Researcher: The target is the polyketide cyclase / dehydrase and lipid transport protein from Actinomycetota.

Target sequence: MSVATSNKQGEVLGASLFAPVRPGALYEALLDVRGFPGWAPGVKRVEILEGAGSRGMVSEWEVSLLGARRKVLSVLEEAEPHGLLRWTYEGPISGYGECVIRDRGDGVLAEFRTQLRPEDVLLRSIMRSSPARGAARVELKRCLARLGQKVCGGGEVRVGPLAGF

Starting minibinder: MSKKNRKRLKELQRNIALLDIFIAFAERQLAAFPEAYPILTEEQGQIYKNMRDYLRQLKKEAEEEIAAL

Predicted complex (target, then binder):
Amino acid sequence: MSVATSNKQGEVLGASLFAPVRPGALYEALLDVRGFPGWAPGVKRVEILEGAGSRGMVSEWEVSLLGARRKVLSVLEEAEPHGLLRWTYEGPISGYGECVIRDRGDGVLAEFRTQLRPEDVLLRSIMRSSPARGAARVELKRCLARLGQKVCGGGEVRVGPLAGF
Amino acid sequence: MSKKNRKRLKELQRNIALLDIFIAFAERQLAAFPEAYPILTEEQGQIYKNMRDYLRQLKKEAEEEIAAL
Repeated sequence: MSVATSNKQGEVLGASLFAPVRPGALYEALLDVRGFPGWAPGVKRVEILEGAGSRGMVSEWEVSLLGARRKVLSVLEEAEPHGLLRWTYEGPISGYGECVIRDRGDGVLAEFRTQLRPEDVLLRSIMRSSPARGAARVELKRCLARLGQKVCGGGEVRVGPLAGF
Repeated sequence: MSKKNRKRLKELQRNIALLDIFIAFAERQLAAFPEAYPILTEEQGQIYKNMRDYLRQLKKEAEEEIAAL
């Protein structure tokens, strides 16, 4: 679900990745959810519960949020080949994520937006704080850099801001 | 200790345990991978220092509240 999101609560993170690859390379790496623990340091385990790489796929993710381990269900809501992935989170952390992949001729620009709403009162309060939001943005950008290096190998990737975030 | 104070004590102890996890995360980012900072800017390193300091302050406040129960 791609919606213009109010940033006054500080719950939505955004960042962009440029990689000199075809759109399909990035898209397939993102759909390979079982591969995430191998490159995304905050992801410890992923299990596909239903489906396989299309709308309706349900996966369970064990993730580390600033060191705190949580299990989250992810439901793939939209999957437009090579151009768009949207998902929702359910469980002790709710929210959504979106990746829009734009072909730039010499590579792709992927725009990431994600909202994380922990149910835990302390974690939610921490995640809304300026220092923790800053750290979460750094962690997101580090993950995107590793994704870019994974898909392009030795090519130059760029990680940057997303307008309005 | 009253029932209200026992409930608050347990809540503060749980909060401190979680804060220790977050503090350890921030400390790992600052200490264990020096080459990560050449990839990240000095400003990004400062972000983890700010997070560490903020979390340490929250822990200190929780500890002071426990002592006042």

Modeller: All the structures and binding outcomes here are computed predictions, and none comes from an assay.

Researcher: Does the replacement N50F weaken or strengthen the binder's grip on the target?

Modeller: It is predicted to weaken it, so the starting design remains our baseline, the best design so far. N50, on the binder's second helix, only grazes target P131, and phenylalanine does no more. Meanwhile, binder M51 loses its contact with that proline. The ring may disturb its neighbour while finding little to bury itself against.

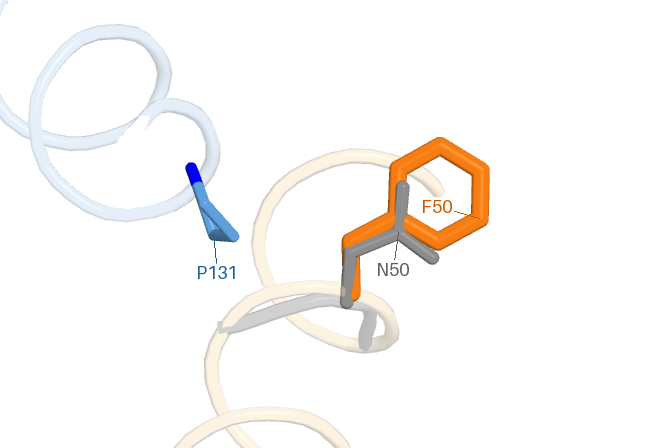
N50F beside target P131, with the old side chain in gray, the new one in orange and the target in blue. Here and below, any dashes link polar atoms that lie close in one sampled model; the description keeps to bonds found in a majority of the models.

Researcher: Where does the I21E variant land relative to the baseline?

Modeller: Above it in predicted binding, so I21E is carried forward. On the binder's first helix, isoleucine rests against target loop residue G67, whereas glutamate lies against strand residue A68. Binder L18, L19 and F22 also gain contacts with target L123, I126 and M127, respectively, although binder M51 loses target P131. The benefit may come from a better seating of the first helix.

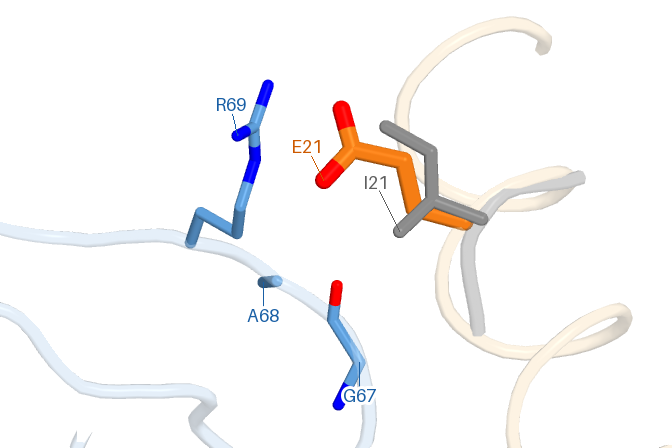
I21E with target G67, A68 and R69.

Researcher: What does E21Q do to binding?

Modeller: Nothing notable; predicted binding holds steady, and E21 stays. Glutamine meets target A68 just as glutamate does. The two are similar in shape, but glutamine is neutral, which suggests that the negative charge is not essential here.

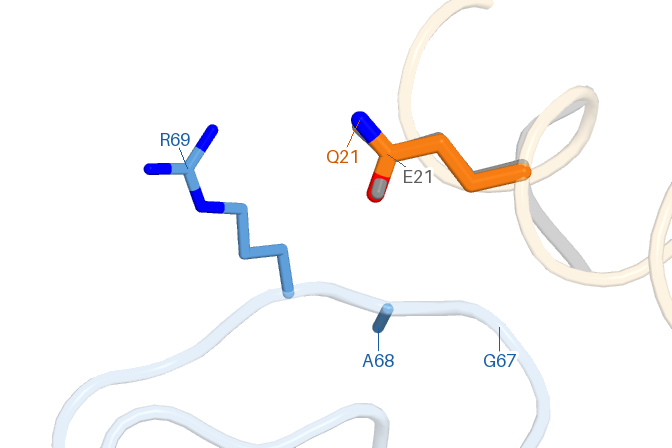
E21Q with target G67, A68 and R69.

Researcher: How do you rate F25I as a modification to the binder?

Modeller: Very harmful to predicted binding, most likely. The ring of F25, on the first helix, spans target L66, G67 and E139. Isoleucine keeps G67 and picks up A68, but reaches neither L66 nor E139. Binder Q29 also loses its hydrogen bond to target R142, and a new salt bridge from binder E21 to target R70 does not compensate. A shorter, branched side chain seems unable to bridge the target's loop and helix.

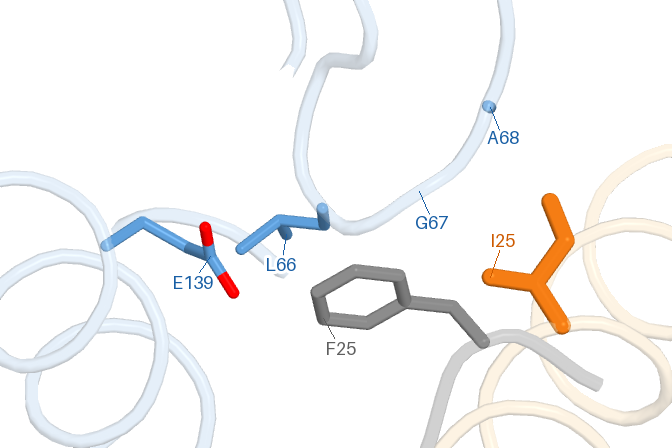
F25I with target L66, G67, A68 and E139.

Researcher: Does F25S loosen or tighten the grip?

Modeller: It loosens the modelled grip, so F25 stays. Serine touches target G67 and hydrogen bonds to its backbone, but gives up L66 and E139, again pointing to the value of the ring's reach. The setback is smaller than with isoleucine, perhaps because of that backbone bond and because binder Q29 keeps its bond to target R142.

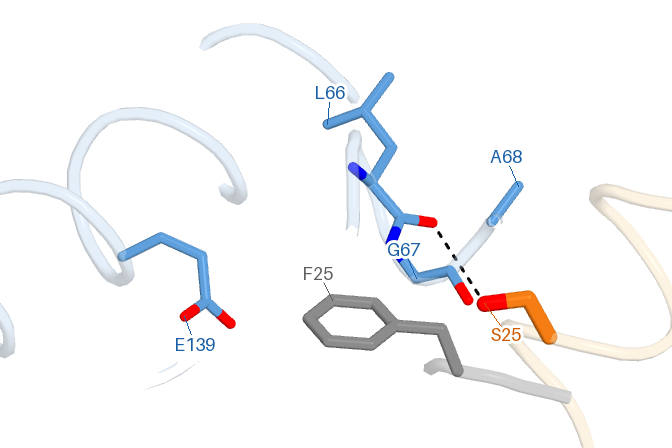
F25S with target L66, G67, A68 and E139.

Researcher: Where does the next step, Q29D, land against the baseline?

Modeller: Far below it in the predictions. Q29, on the first helix, hydrogen bonds to target R142. Aspartate makes a salt bridge with that arginine, but also brings a negative charge close to target E139. Further along the binder, L18, L19 and F22 lose their contacts with target L123, I126 and M127. Repulsion and poorer packing probably outweigh the salt bridge, whereas neutral glutamine can engage the arginine without repelling the nearby glutamate.

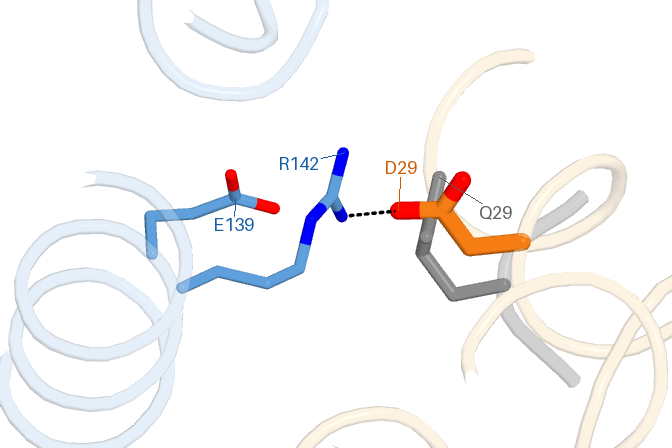
Q29D with target E139 and R142.

Researcher: What effect does L18F have on binding?

Modeller: It weakens predicted binding. L18, on the first helix, nestles against target L122 and L123. Phenylalanine keeps both and also reaches target R70 and I126, while binder F22 loses target M127. The ring may crowd this patch, though the contacts do not clearly explain the decline. Touching more residues need not mean fitting better.

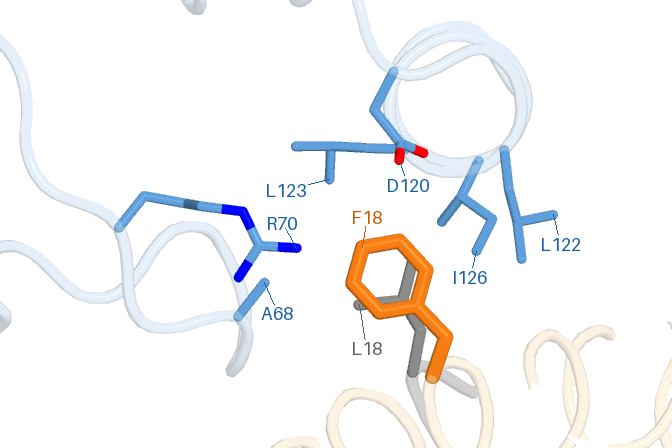
L18F with target R70, L122, L123 and I126.

Researcher: How would you rate L18M?

Modeller: Most likely neutral for computed binding, so L18 stays. Methionine preserves the contacts with target L122 and L123. Binder E21 gains a salt bridge to target R70, and binder F22 again loses target M127, so that loss alone is unlikely to explain the previous step. This hydrophobic patch appears to accept a flexible chain of about leucine's size more readily than a ring.

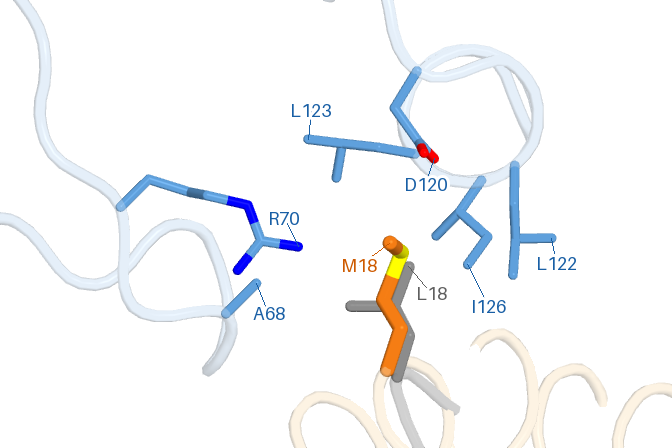
L18M with target R70, L122, L123 and I126.

Researcher: Is the grip weaker or stronger with N50L?

Modeller: Neither; the predicted grip is essentially unchanged, and N50 is retained. Leucine, like asparagine, only brushes target P131. Neither hydrophobic replacement builds a real contact here, which suggests that the position lies at the fringe of the interface.

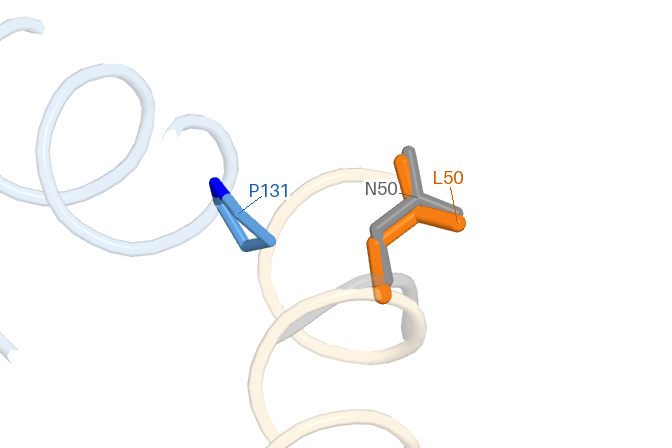
N50L beside target P131.

Researcher: Where does M51F stand relative to the baseline?

Modeller: Above it in modelled binding, and it joins I21E in the new baseline. M51, on the second helix, touches only target L66. Phenylalanine holds that contact and adds P131, A132 and A135 on a target helix, although binder L19 loses target I126. The broad ring plausibly fills the nonpolar space between the loop's leucine and those small helix residues.

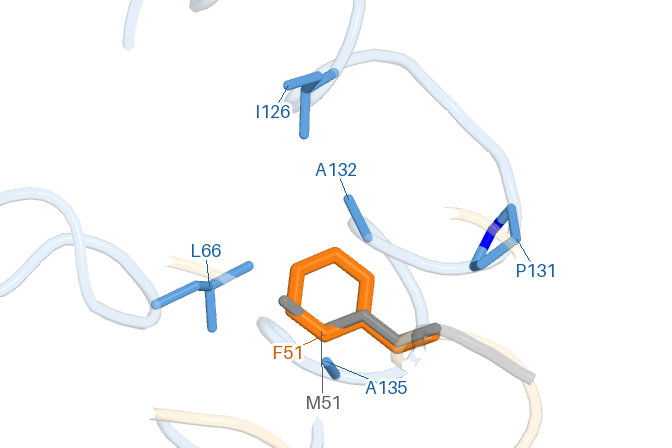
M51F with target L66, P131, A132 and A135.

Researcher: What does F51I do to binding?

Modeller: It greatly weakens predicted binding. Isoleucine retains target P131 and A132 but lets go of L66 and A135. Binder L18 also loses target L123, and binder E21 loses a hydrogen bond that it makes to the backbone of target R69 in the current baseline. Shorter reach and branching close to the backbone may together unsettle the fit of both helices.

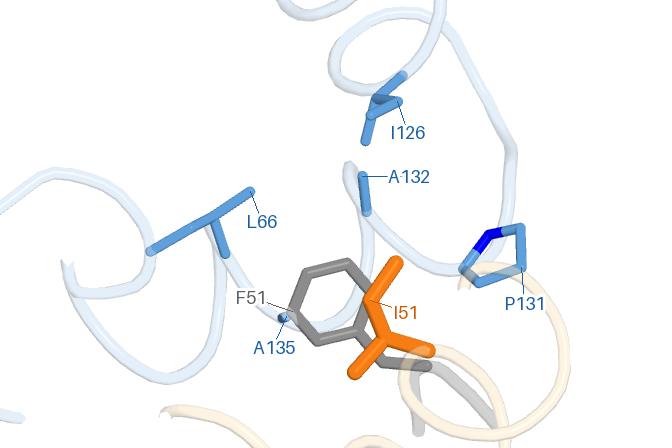
F51I with target L66, P131, A132 and A135.

Researcher: How does E21W rate as a replacement?

Modeller: Most likely harmful, according to the predictions. Glutamate lies against target A68 and bonds to the backbone of R69. Tryptophan gives up both and sits against target L66 and G67 instead. As with the original isoleucine, a hydrophobic side chain here meets the loop, while polar ones meet the strand, which appears to be the better arrangement.

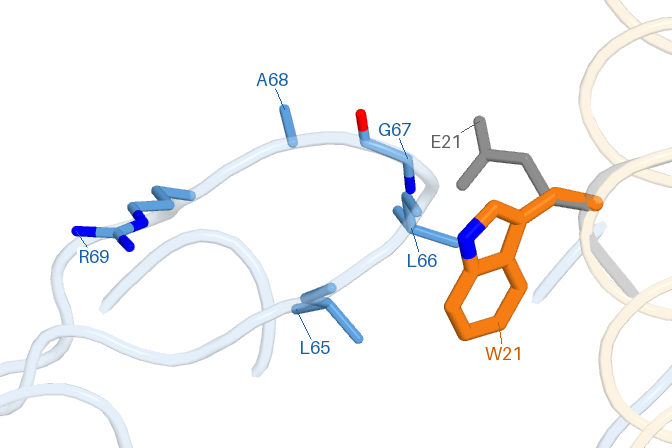
E21W with target L66, G67, A68 and R69.

Researcher: Does F22M weaken or strengthen the binder's hold?

Modeller: It strengthens the predicted hold, and F22M enters the baseline. From the first helix, methionine keeps the ring's contacts with target L66, A68, L123 and I126, dropping only M127. Binder L18, L19 and L58 gain contacts with target A68, L122 and I126, respectively, though binder E21 loses its bond to target R69. A slimmer, flexible chain may let the surrounding leucines settle closer to this hydrophobic surface.

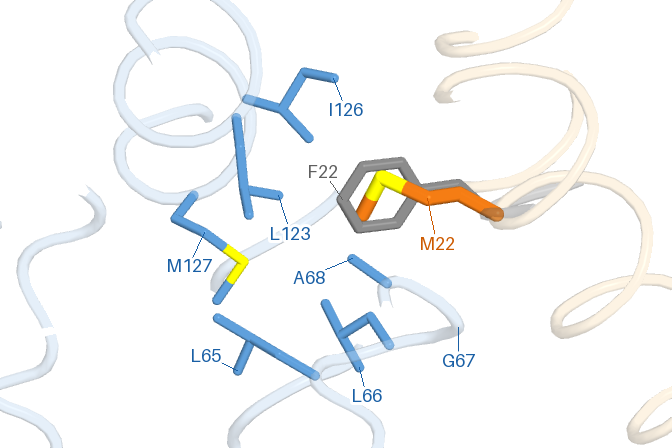
F22M with target L66, A68, L123, I126 and M127.

Researcher: Where does Y48L land against that baseline?

Modeller: On par in the predictions, so Y48 stays. This second-helix tyrosine lies against target A135 and V138 and hydrogen bonds to E139. Leucine keeps only A135, and binder I47 loses its own contact with that alanine. The contacts do not explain why this costs so little, although a hydrogen bond can be worth little when water is able to replace it.

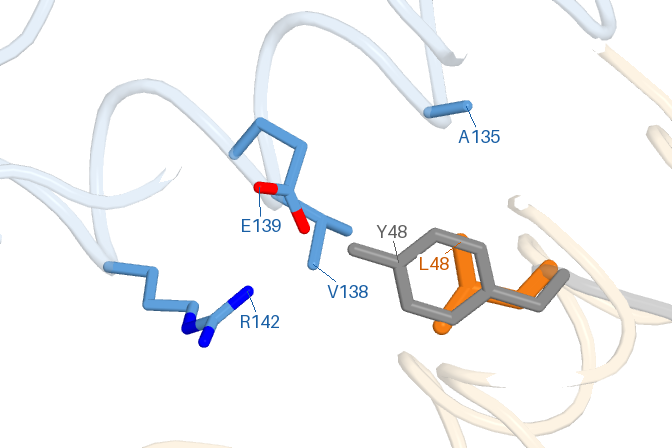
Y48L with target A135, V138 and E139.

Researcher: What happens to binding with F51R?

Modeller: It is predicted to weaken sharply. Arginine still reaches target L66, P131 and A135 but loses A132, and binder I47 loses target V138. With so much contact preserved, the likely cost is placing a positive charge in a nonpolar site with no acidic partner.

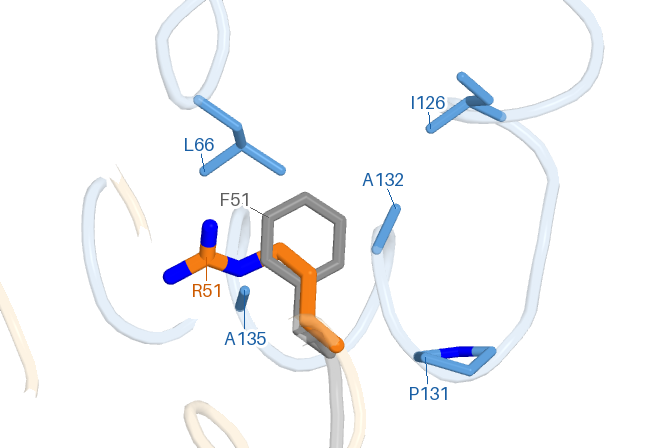
F51R with target L66, P131, A132 and A135.

Researcher: What is your rating of L19A?

Modeller: Neutral for predicted binding, most likely, and the baseline keeps L19. This first-helix leucine leans on target L122, while alanine makes no lasting contact. Elsewhere, binder Y37 gains contacts with target A145 and R146, and binder P38 with target R142. Either the leucine contributes little or those distant gains offset its removal.

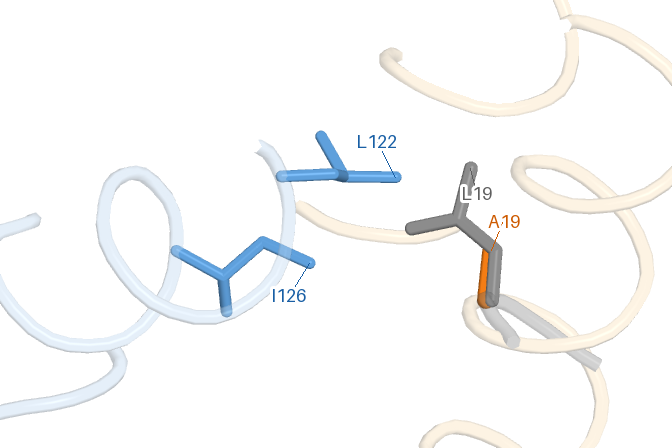
L19A with target L122 and I126.

Researcher: Does M22Y make the grip weaker or stronger?

Modeller: Weaker, as modelled. Tyrosine keeps target A68, L123 and I126 but trades L66 for G67, and binder L18 loses target A68 and L123. Both aromatic residues fare worse than methionine here, consistent with a snug site where a rigid ring hinders neighbouring contacts. Tyrosine's hydroxyl may also be costly to bury.

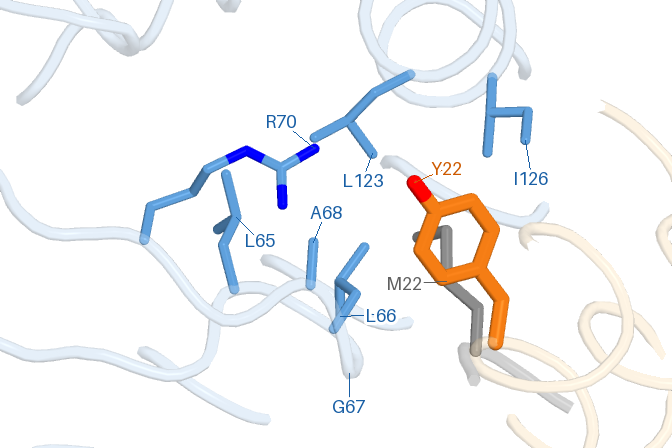
M22Y with target L66, G67, A68, L123 and I126.

Researcher: Where does F51L land relative to the baseline?

Modeller: On par in predicted binding, so F51 stays. Leucine contacts target P131 and A132 and loses L66 and A135, just as isoleucine does, yet without the large penalty. Those lost contacts therefore cannot by themselves explain the isoleucine result. Leucine branches further from the backbone and suits a helix better, which may account for the difference.

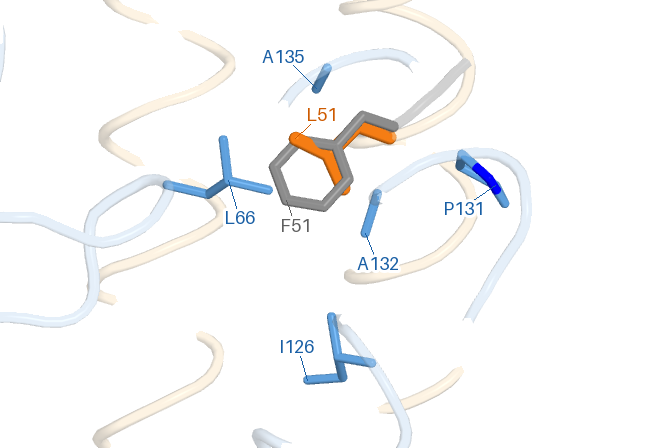
F51L with target L66, P131, A132 and A135.

Researcher: Which design is best overall?

Modeller: The one carrying I21E, F22M and M51F. Its predicted binding is far better than that of the starting design, and its interface is modelled with confidence.

Final sequence: MSKKNRKRLKELQRNIALLDEMIAFAERQLAAFPEAYPILTEEQGQIYKNFRDYLRQLKKEAEEEIAAL

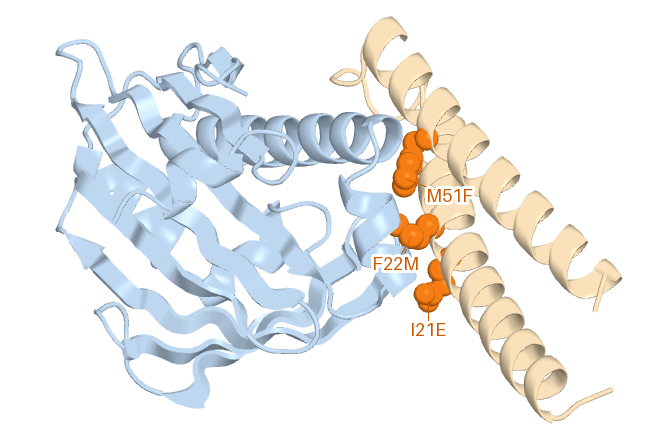
The whole final complex, with the target in pale blue, the binder in pale orange and the side chains changed by I21E, F22M and M51F as orange spheres.

Researcher: What does this target want from a binder?

Modeller: The predictions favor a closely fitted hydrophobic face spread over both helices. On the binder's first helix, that means leucine or methionine at 18 against target L122 and L123, methionine at 22 among target L66, A68, L123 and I126, and phenylalanine at 25 reaching from target L66 and G67 to E139. On the second, it means phenylalanine at 51 against target L66, P131, A132 and A135, with leucine a comparable alternative. Binder I47, Y54, L55 and L58 extend that face, though no step tests them.

Among the polar positions, the predictions favor glutamate or glutamine at binder 21, even though it has no steady contact in the final model, and neutral glutamine at 29 to hydrogen bond with target R142. Binder positions 19, 48 and 50 look more forgiving, accepting alanine, leucine and leucine, respectively.

They argue against aromatic rings at binder 18, 21, 22 and 50, shrinking 25 to isoleucine or serine, isoleucine or arginine at 51, and a negative charge at 29 beside target E139.